Q: How can a binder cover a small oily patch when so much of the surrounding surface is charged? That is the problem on SH3 domain-binding glutamic acid-rich-like protein 2-like isoform X2, from Enteropneusta.

The target: MVLKVYYSSVSSSPQIKKQQQAVFMVLEGKHIEFDRIDISVDEEQKTFMWQNSRQPDTGKPLPPQLFSDTEYLGDFEDFDEAKETKNLYIFLKLPNLEPPSPSENTDNQ

The starting 76-residue minibinder: SEKEIRQEILLIIIEILQKYIKEAIKKASKKRARRLRRYLNLLEILKKFVKKHPPSEKQYKAYMEGINEILEKVKQ

A: The binder's second and third helices face target Ile90, Phe91 and Pro95, along with acidic Glu77, Asp78 and Glu81 and basic Lys86. All structures and outcomes here are computed predictions, with nothing measured. Each round edits the baseline, the best design so far.

Q: What does L46R/F49M do?

A: In helix 2, Leu46 rests on target Ile90 and Phe49 on target Pro95. The modelled interaction gets far weaker. No reliable pose emerges, perhaps because a charge now sits against a nonpolar surface.

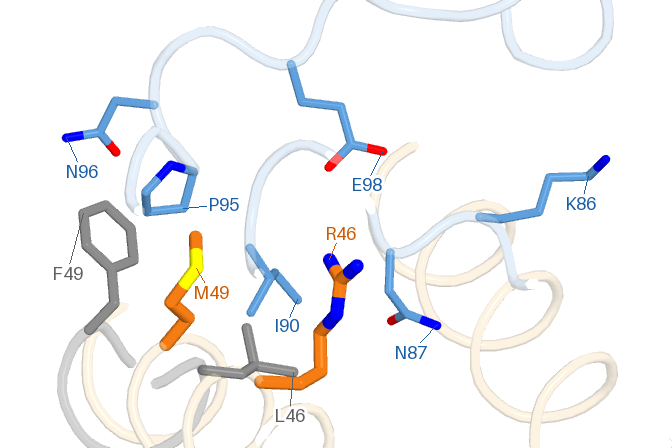
L46R/F49M near target Ile90 and Pro95, with old side chains gray, new ones orange and target residues blue. The close-ups each come from a single predicted structure, whose polar contacts are dashed; the text follows the consensus of the predictions, so the two can differ.

Q: And R38Y/L42F/K73S?

A: Arg38 forms salt bridges with target Glu77 and Asp78, Leu42 meets target Asn87 and Phe91, and Lys73 touches target Thr85. This is far inferior by the score, and its placement is uncertain. Lost charge pairing or crowding could be responsible.

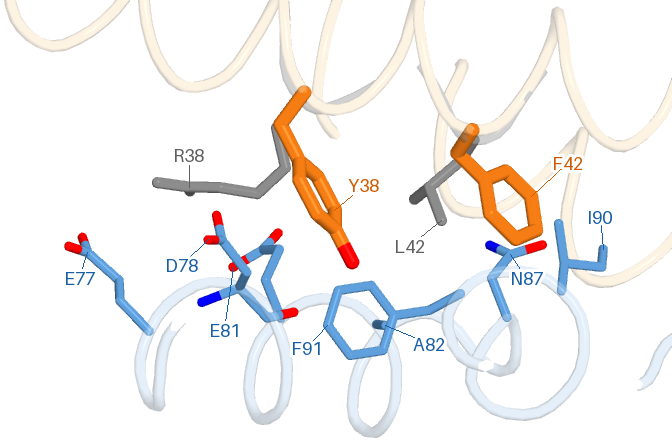
R38Y/L42F overlaid on the earlier pose, near target Glu77, Asp78 and Phe91.

Q: What about I45F/L46E/F49K?

A: The original three cover target Ile90, Lys93 and Pro95. The modelled interaction weakens greatly, leaving no dependable pose. Two new charges probably suit this oily patch poorly.

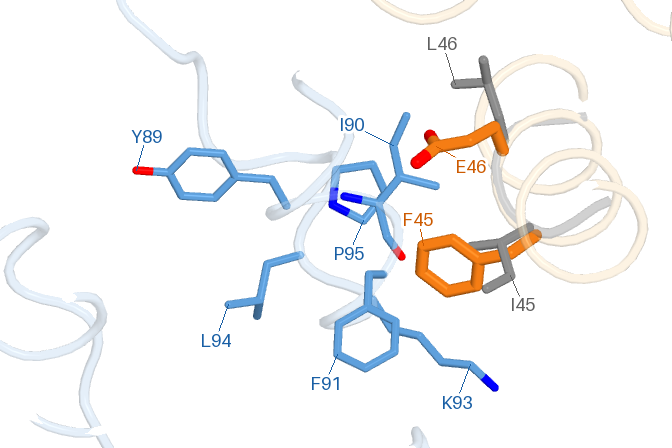
I45F/L46E overlaid on the earlier pose, beside target Ile90 and Lys93.

Q: How does R38Y/I70K fare?

A: Arg38 pairs with the target's acids, while Ile70 in helix 3 grazes target Asn87. By the score it is much inferior. The pose is unresolved, but tyrosine cannot replace arginine's charge.

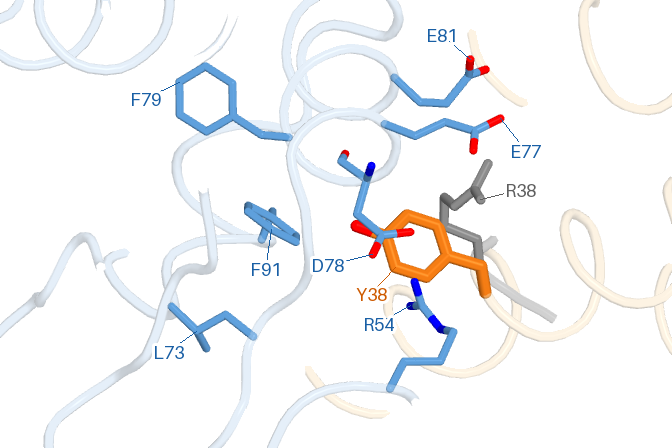
R38Y overlaid on the earlier pose, near target Glu77 and Asp78.

Q: And R38W/F49L/I70Q?

A: These replace the partners of the target's acids, Pro95 and, marginally, Asn87. A far weaker modelled interaction follows. With no trustworthy pose, the three effects cannot be separated.

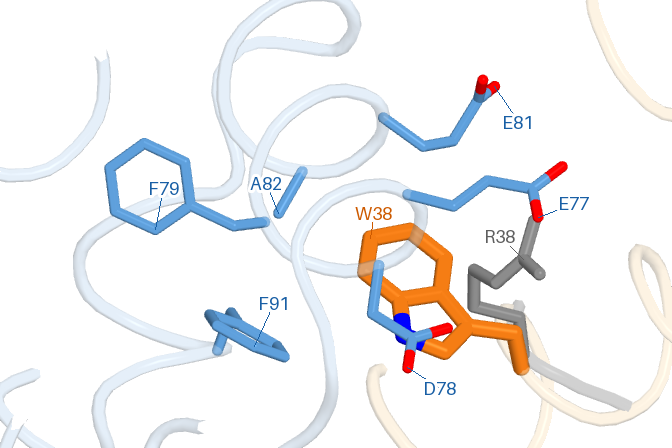
R38W overlaid on the earlier pose, near target Glu77, Asp78 and Glu81.

Q: What happens with G66A/E69D in helix 3?

A: Gly66 makes a backbone hydrogen bond to target Asn87; Glu69 touches target Thr85 and pairs with target Lys86. The variant is far inferior by the score and cannot be placed reliably. An added methyl may obstruct close approach, or aspartate may fall short.

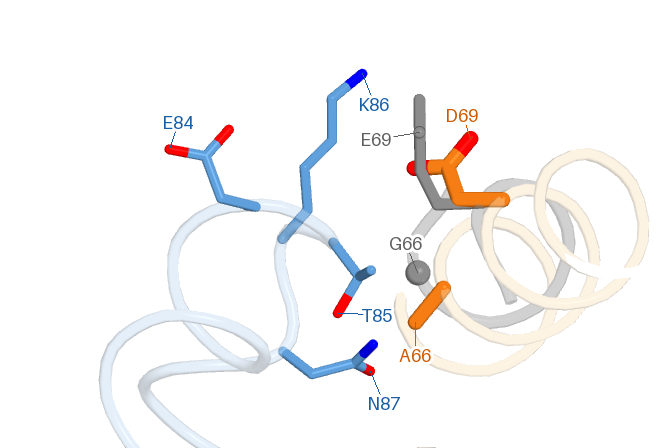
G66A/E69D beside target Thr85, Lys86 and Asn87.

Q: What of L46F/K58R?

A: Leu46 contacts target Ile90; Lys58 lies against target Pro100 and pairs with target Glu104. The modelled interaction becomes much weaker. Phe46 reaches target Asn87 and Ile90, but Arg58 holds no lasting contact, and binder Arg38 nears the like-charged target Arg54. Those costs may outweigh contacts gained elsewhere.

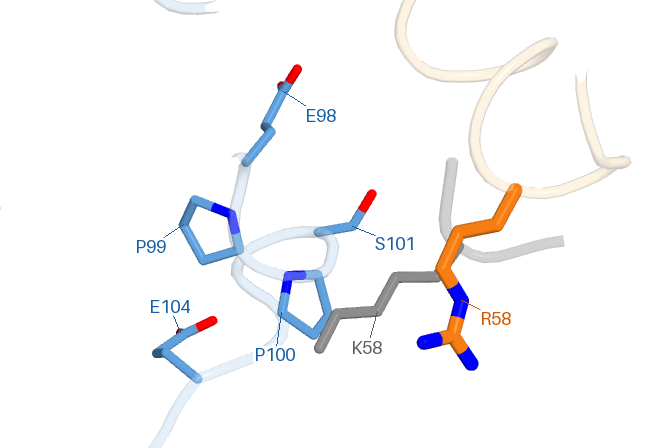
K58R near target Pro100 and Glu104.

Q: And N41R/K51L?

A: Neither helix 2 residue has a consistent target contact beforehand. The variant is superior by the score and becomes the baseline. Arg41 takes over Arg38's salt bridge to target Asp78, despite lying against positive target Arg54. Binder Gln59 gains a hydrogen bond to target Asn96, and Phe49 reaches target Lys93. Leu51 stays out of contact, so Arg41 is the likelier contributor, though no variant isolates it.

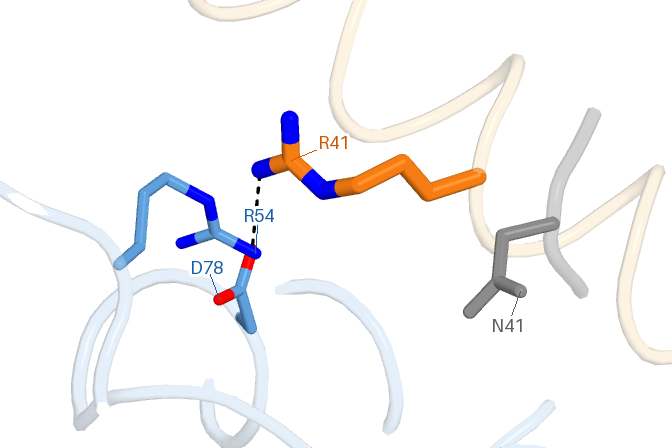
N41R beside target Arg54 and Asp78.

Q: What does R38E/Y63M do?

A: Arg38 now pairs with target Glu77 and Glu81, and Tyr63 leans on target Ile90. The modelled interaction gets far weaker, with no settled pose. Glutamate facing acids would be expected to repel them.

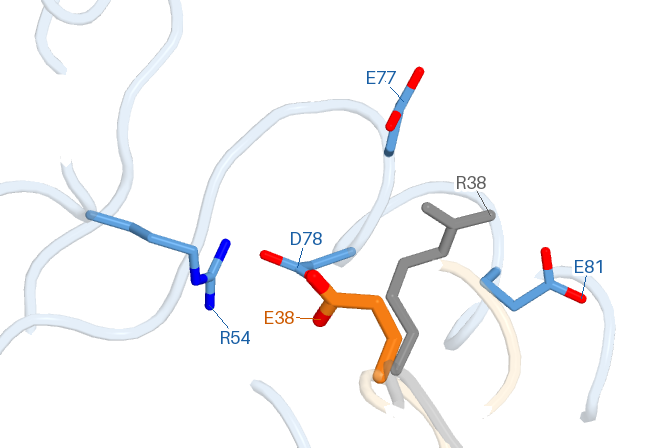
R38E overlaid on the earlier pose, near target Glu77 and Glu81.

Q: How about R41F/Y63F/E69V?

A: The old residues engage target Asp78, Ile90 and Lys86, respectively. The result is much inferior by the score. Its geometry is uncertain, but removing two salt bridges is a plausible cause.

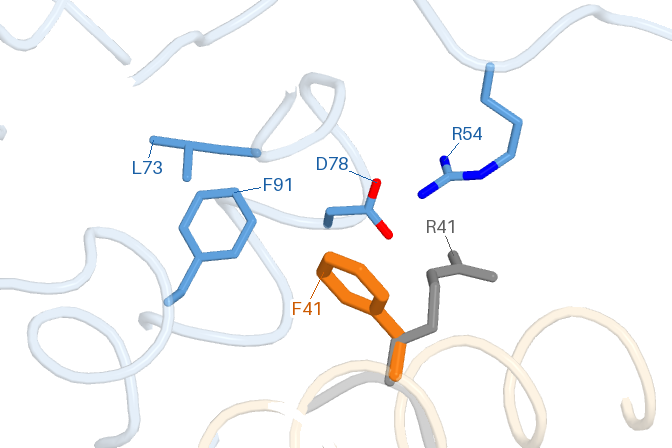
R41F overlaid on the earlier pose, near target Arg54 and Asp78.

Q: And I45T/K58Q/Y63F?

A: Ile45 and Tyr63 touch target Ile90, and Lys58 touches target Pro100. The modelled interaction gets stronger, and all three edits join the baseline. Thr45 meets target Ile90 and Lys93, while Phe49 leaves that lysine. Gln58 keeps target Pro100, and Phe63 spans target Ile90 and Pro95. Dropping tyrosine's hydroxyl may suit this oily surface, but no single edit can be credited.

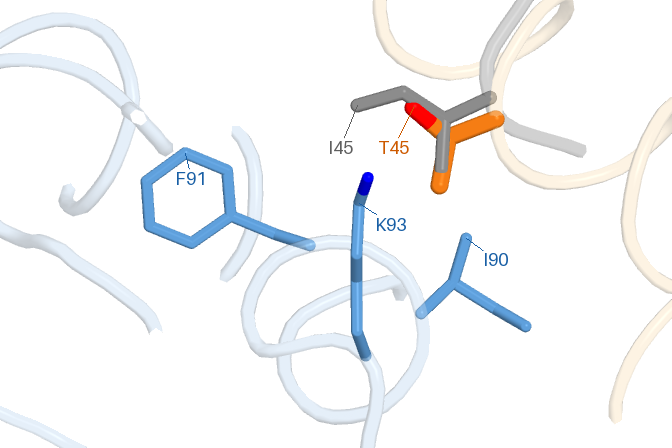
I45T beside target Ile90, Phe91 and Lys93.

Q: What follows from F49I/I67E?

A: Phe49 sits on target Pro95, and Ile67 brushes target Asn87. By the score this is far inferior, and no clear pose forms. Losing the ring or adding a charge could each contribute.

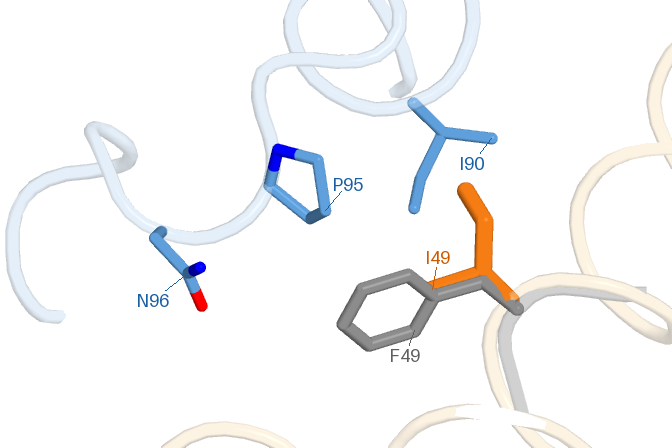
F49I overlaid on the earlier pose, near target Pro95.

Q: And F49N/I70H?

A: Phe49 covers target Pro95, while Ile70 now rests on target Thr85. The modelled interaction weakens sharply. The binder shifts, with hydrogen bonds from Asn49 to the backbone of target Ile90 and Phe91, and from His70 to target Glu81. Binder Tyr39 loses its bond to that glutamate. The new polar contacts apparently cannot replace the old fit.

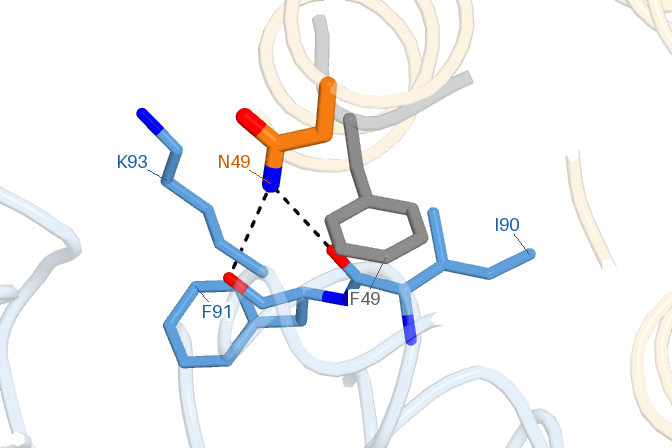
F49N near target Ile90, Phe91 and Lys93, with the old binder overlaid on the new pose.

Q: What about L42F/F49V?

A: Leu42 nestles among target Ala82, Asn87 and Phe91, and Phe49 against target Pro95. This round is far inferior by the score. Phe42 touches target Glu81 and Ala82 instead, suggesting a poor fit in leucine's niche. Val49 keeps the proline but probably covers less of it.

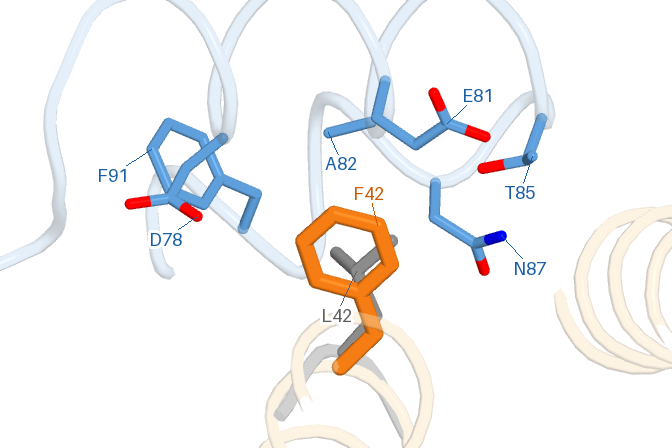
L42F among target Glu81, Ala82, Asn87 and Phe91.

Q: How does R41S/L46K/K73R turn out?

A: Arg41 pairs with target Asp78, Leu46 meets target Ile90, and Lys73 skims target Thr85. The modelled interaction is much weaker. Ser41 loses contact, Arg73 settles on the threonine, and Lys46 hydrogen-bonds to target Asn87 while still against the isoleucine. Burying that charge may be costly.

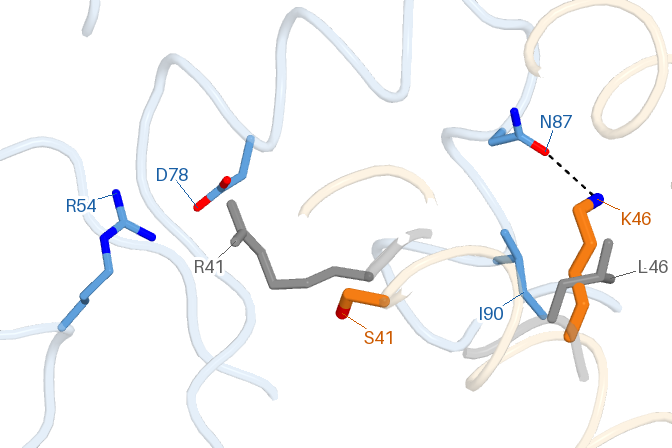
R41S/L46K near target Asp78, Asn87 and Ile90.

Q: And R38K/R41E?

A: Together these arginines bridge to target Glu77, Asp78 and Glu81. The variant proves greatly inferior by the score, with no credible placement. Glu41 probably repels the acid its predecessor paired with.

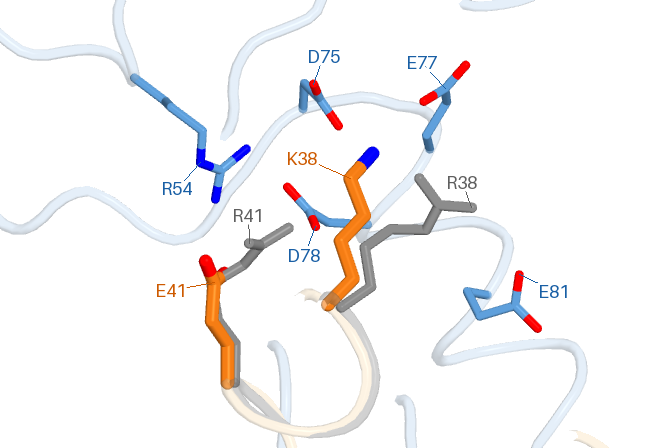
R38K/R41E overlaid on the earlier pose, near target Glu77, Asp78 and Glu81.

Q: What does L46E/F49M/E69D give?

A: The old side chains meet target Ile90, Pro95 and Lys86, respectively. The modelled interaction gets far weaker and the pose is undetermined. A carboxylate against the isoleucine is one likely penalty.

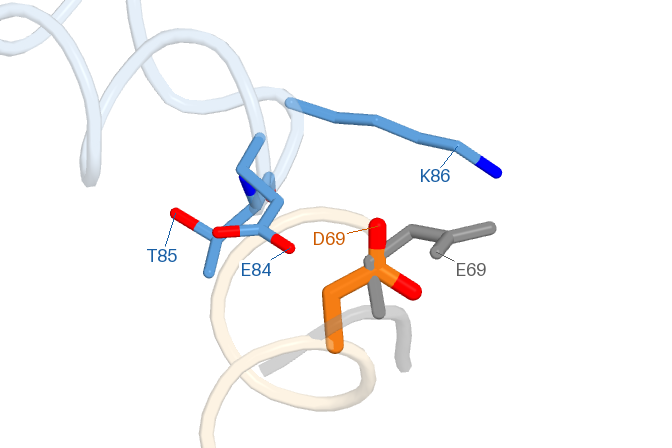
E69D beside target Thr85 and Lys86.

Q: And F49M/Q58K/G66A?

A: Phe49 and Gln58 touch target Pro95 and Pro100, and Gly66 bonds to target Asn87. It is much inferior by the score, without a reliable pose. Earlier baselines carry Lys58, so suspicion falls more on the other two edits.

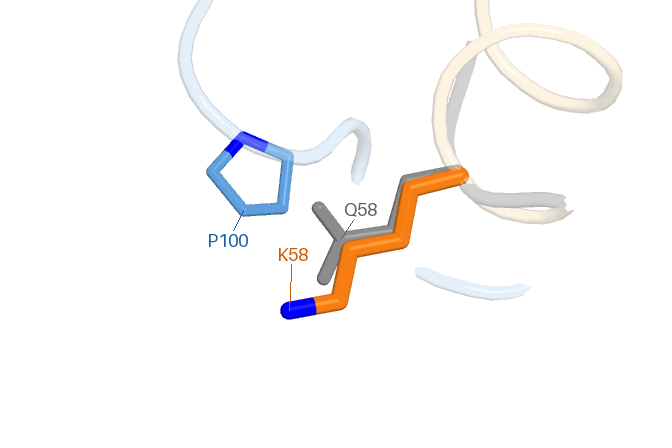
Q58K overlaid on the earlier pose, beside target Pro100.

Q: What about R38Y/Y39K/Q59H?

A: Arg38 pairs with target Glu77 and Glu81; Tyr39 and Gln59 hydrogen-bond to target Glu81 and Asn96, respectively. The modelled interaction becomes far weaker. Tyr38 bonds to target Asp75, Lys39 pairs with target Glu81, and His59 touches target Leu97. However, Leu42 leaves target Phe91, and Thr45 leaves target Ile90 and Lys93. That lost packing may outweigh the gains.

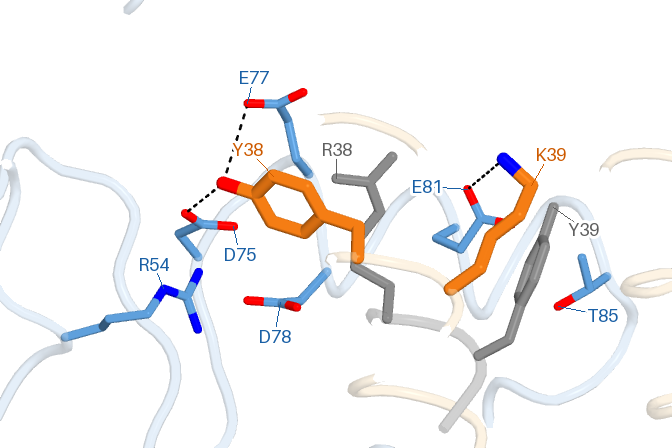
R38Y/Y39K near target Asp75, Glu77 and Glu81.

Q: Which design is best overall?

A: The one carrying N41R/I45T/K51L/K58Q/Y63F is far superior to the start by the score, and its interface is predicted with confidence.

Its sequence: SEKEIRQEILLIIIEILQKYIKEAIKKASKKRARRLRRYLRLLETLKKFVLKHPPSEQQYKAFMEGINEILEKVKQ

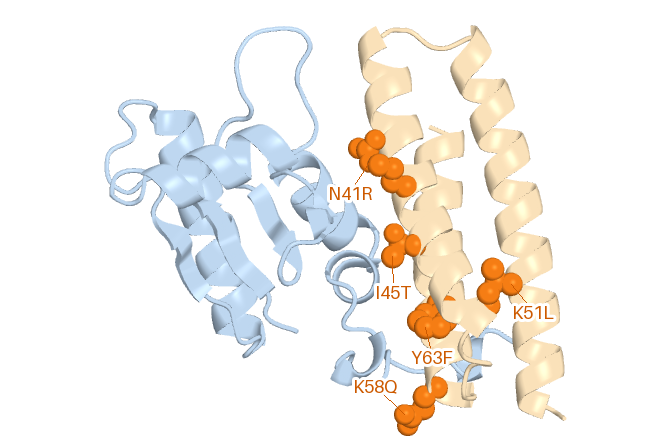
The final complex, with the target pale blue, the binder pale orange and side chains changed from the start as orange spheres.

Q: So what does this target want from a binder?

A: The predictions favor positive charge facing the acids and uncharged, well-fitted side chains over the oily patch. On binder helix 2, that means Arg38 and Arg41 for target Glu77, Asp78 and Glu81, with Tyr39 adding a hydrogen bond. Binder Leu42, Leu46, Phe49 and Phe63 cover target Ile90, Phe91 and Pro95, with the smaller Thr45 alongside.

On helix 3, they favor Gly66 close against target Asn87, Glu65 and Glu69 for target Lys86, and Ile70 on target Thr85. Gln58 and Gln59 meet target Pro100 and Asn96.

They disfavor charge at binder position 46, acids or aromatics at 38 and 41, extra bulk at 42 or 66, a shorter side chain at 69, and every tried replacement of Phe49. Because the edits always come in groups, each preference remains an inference.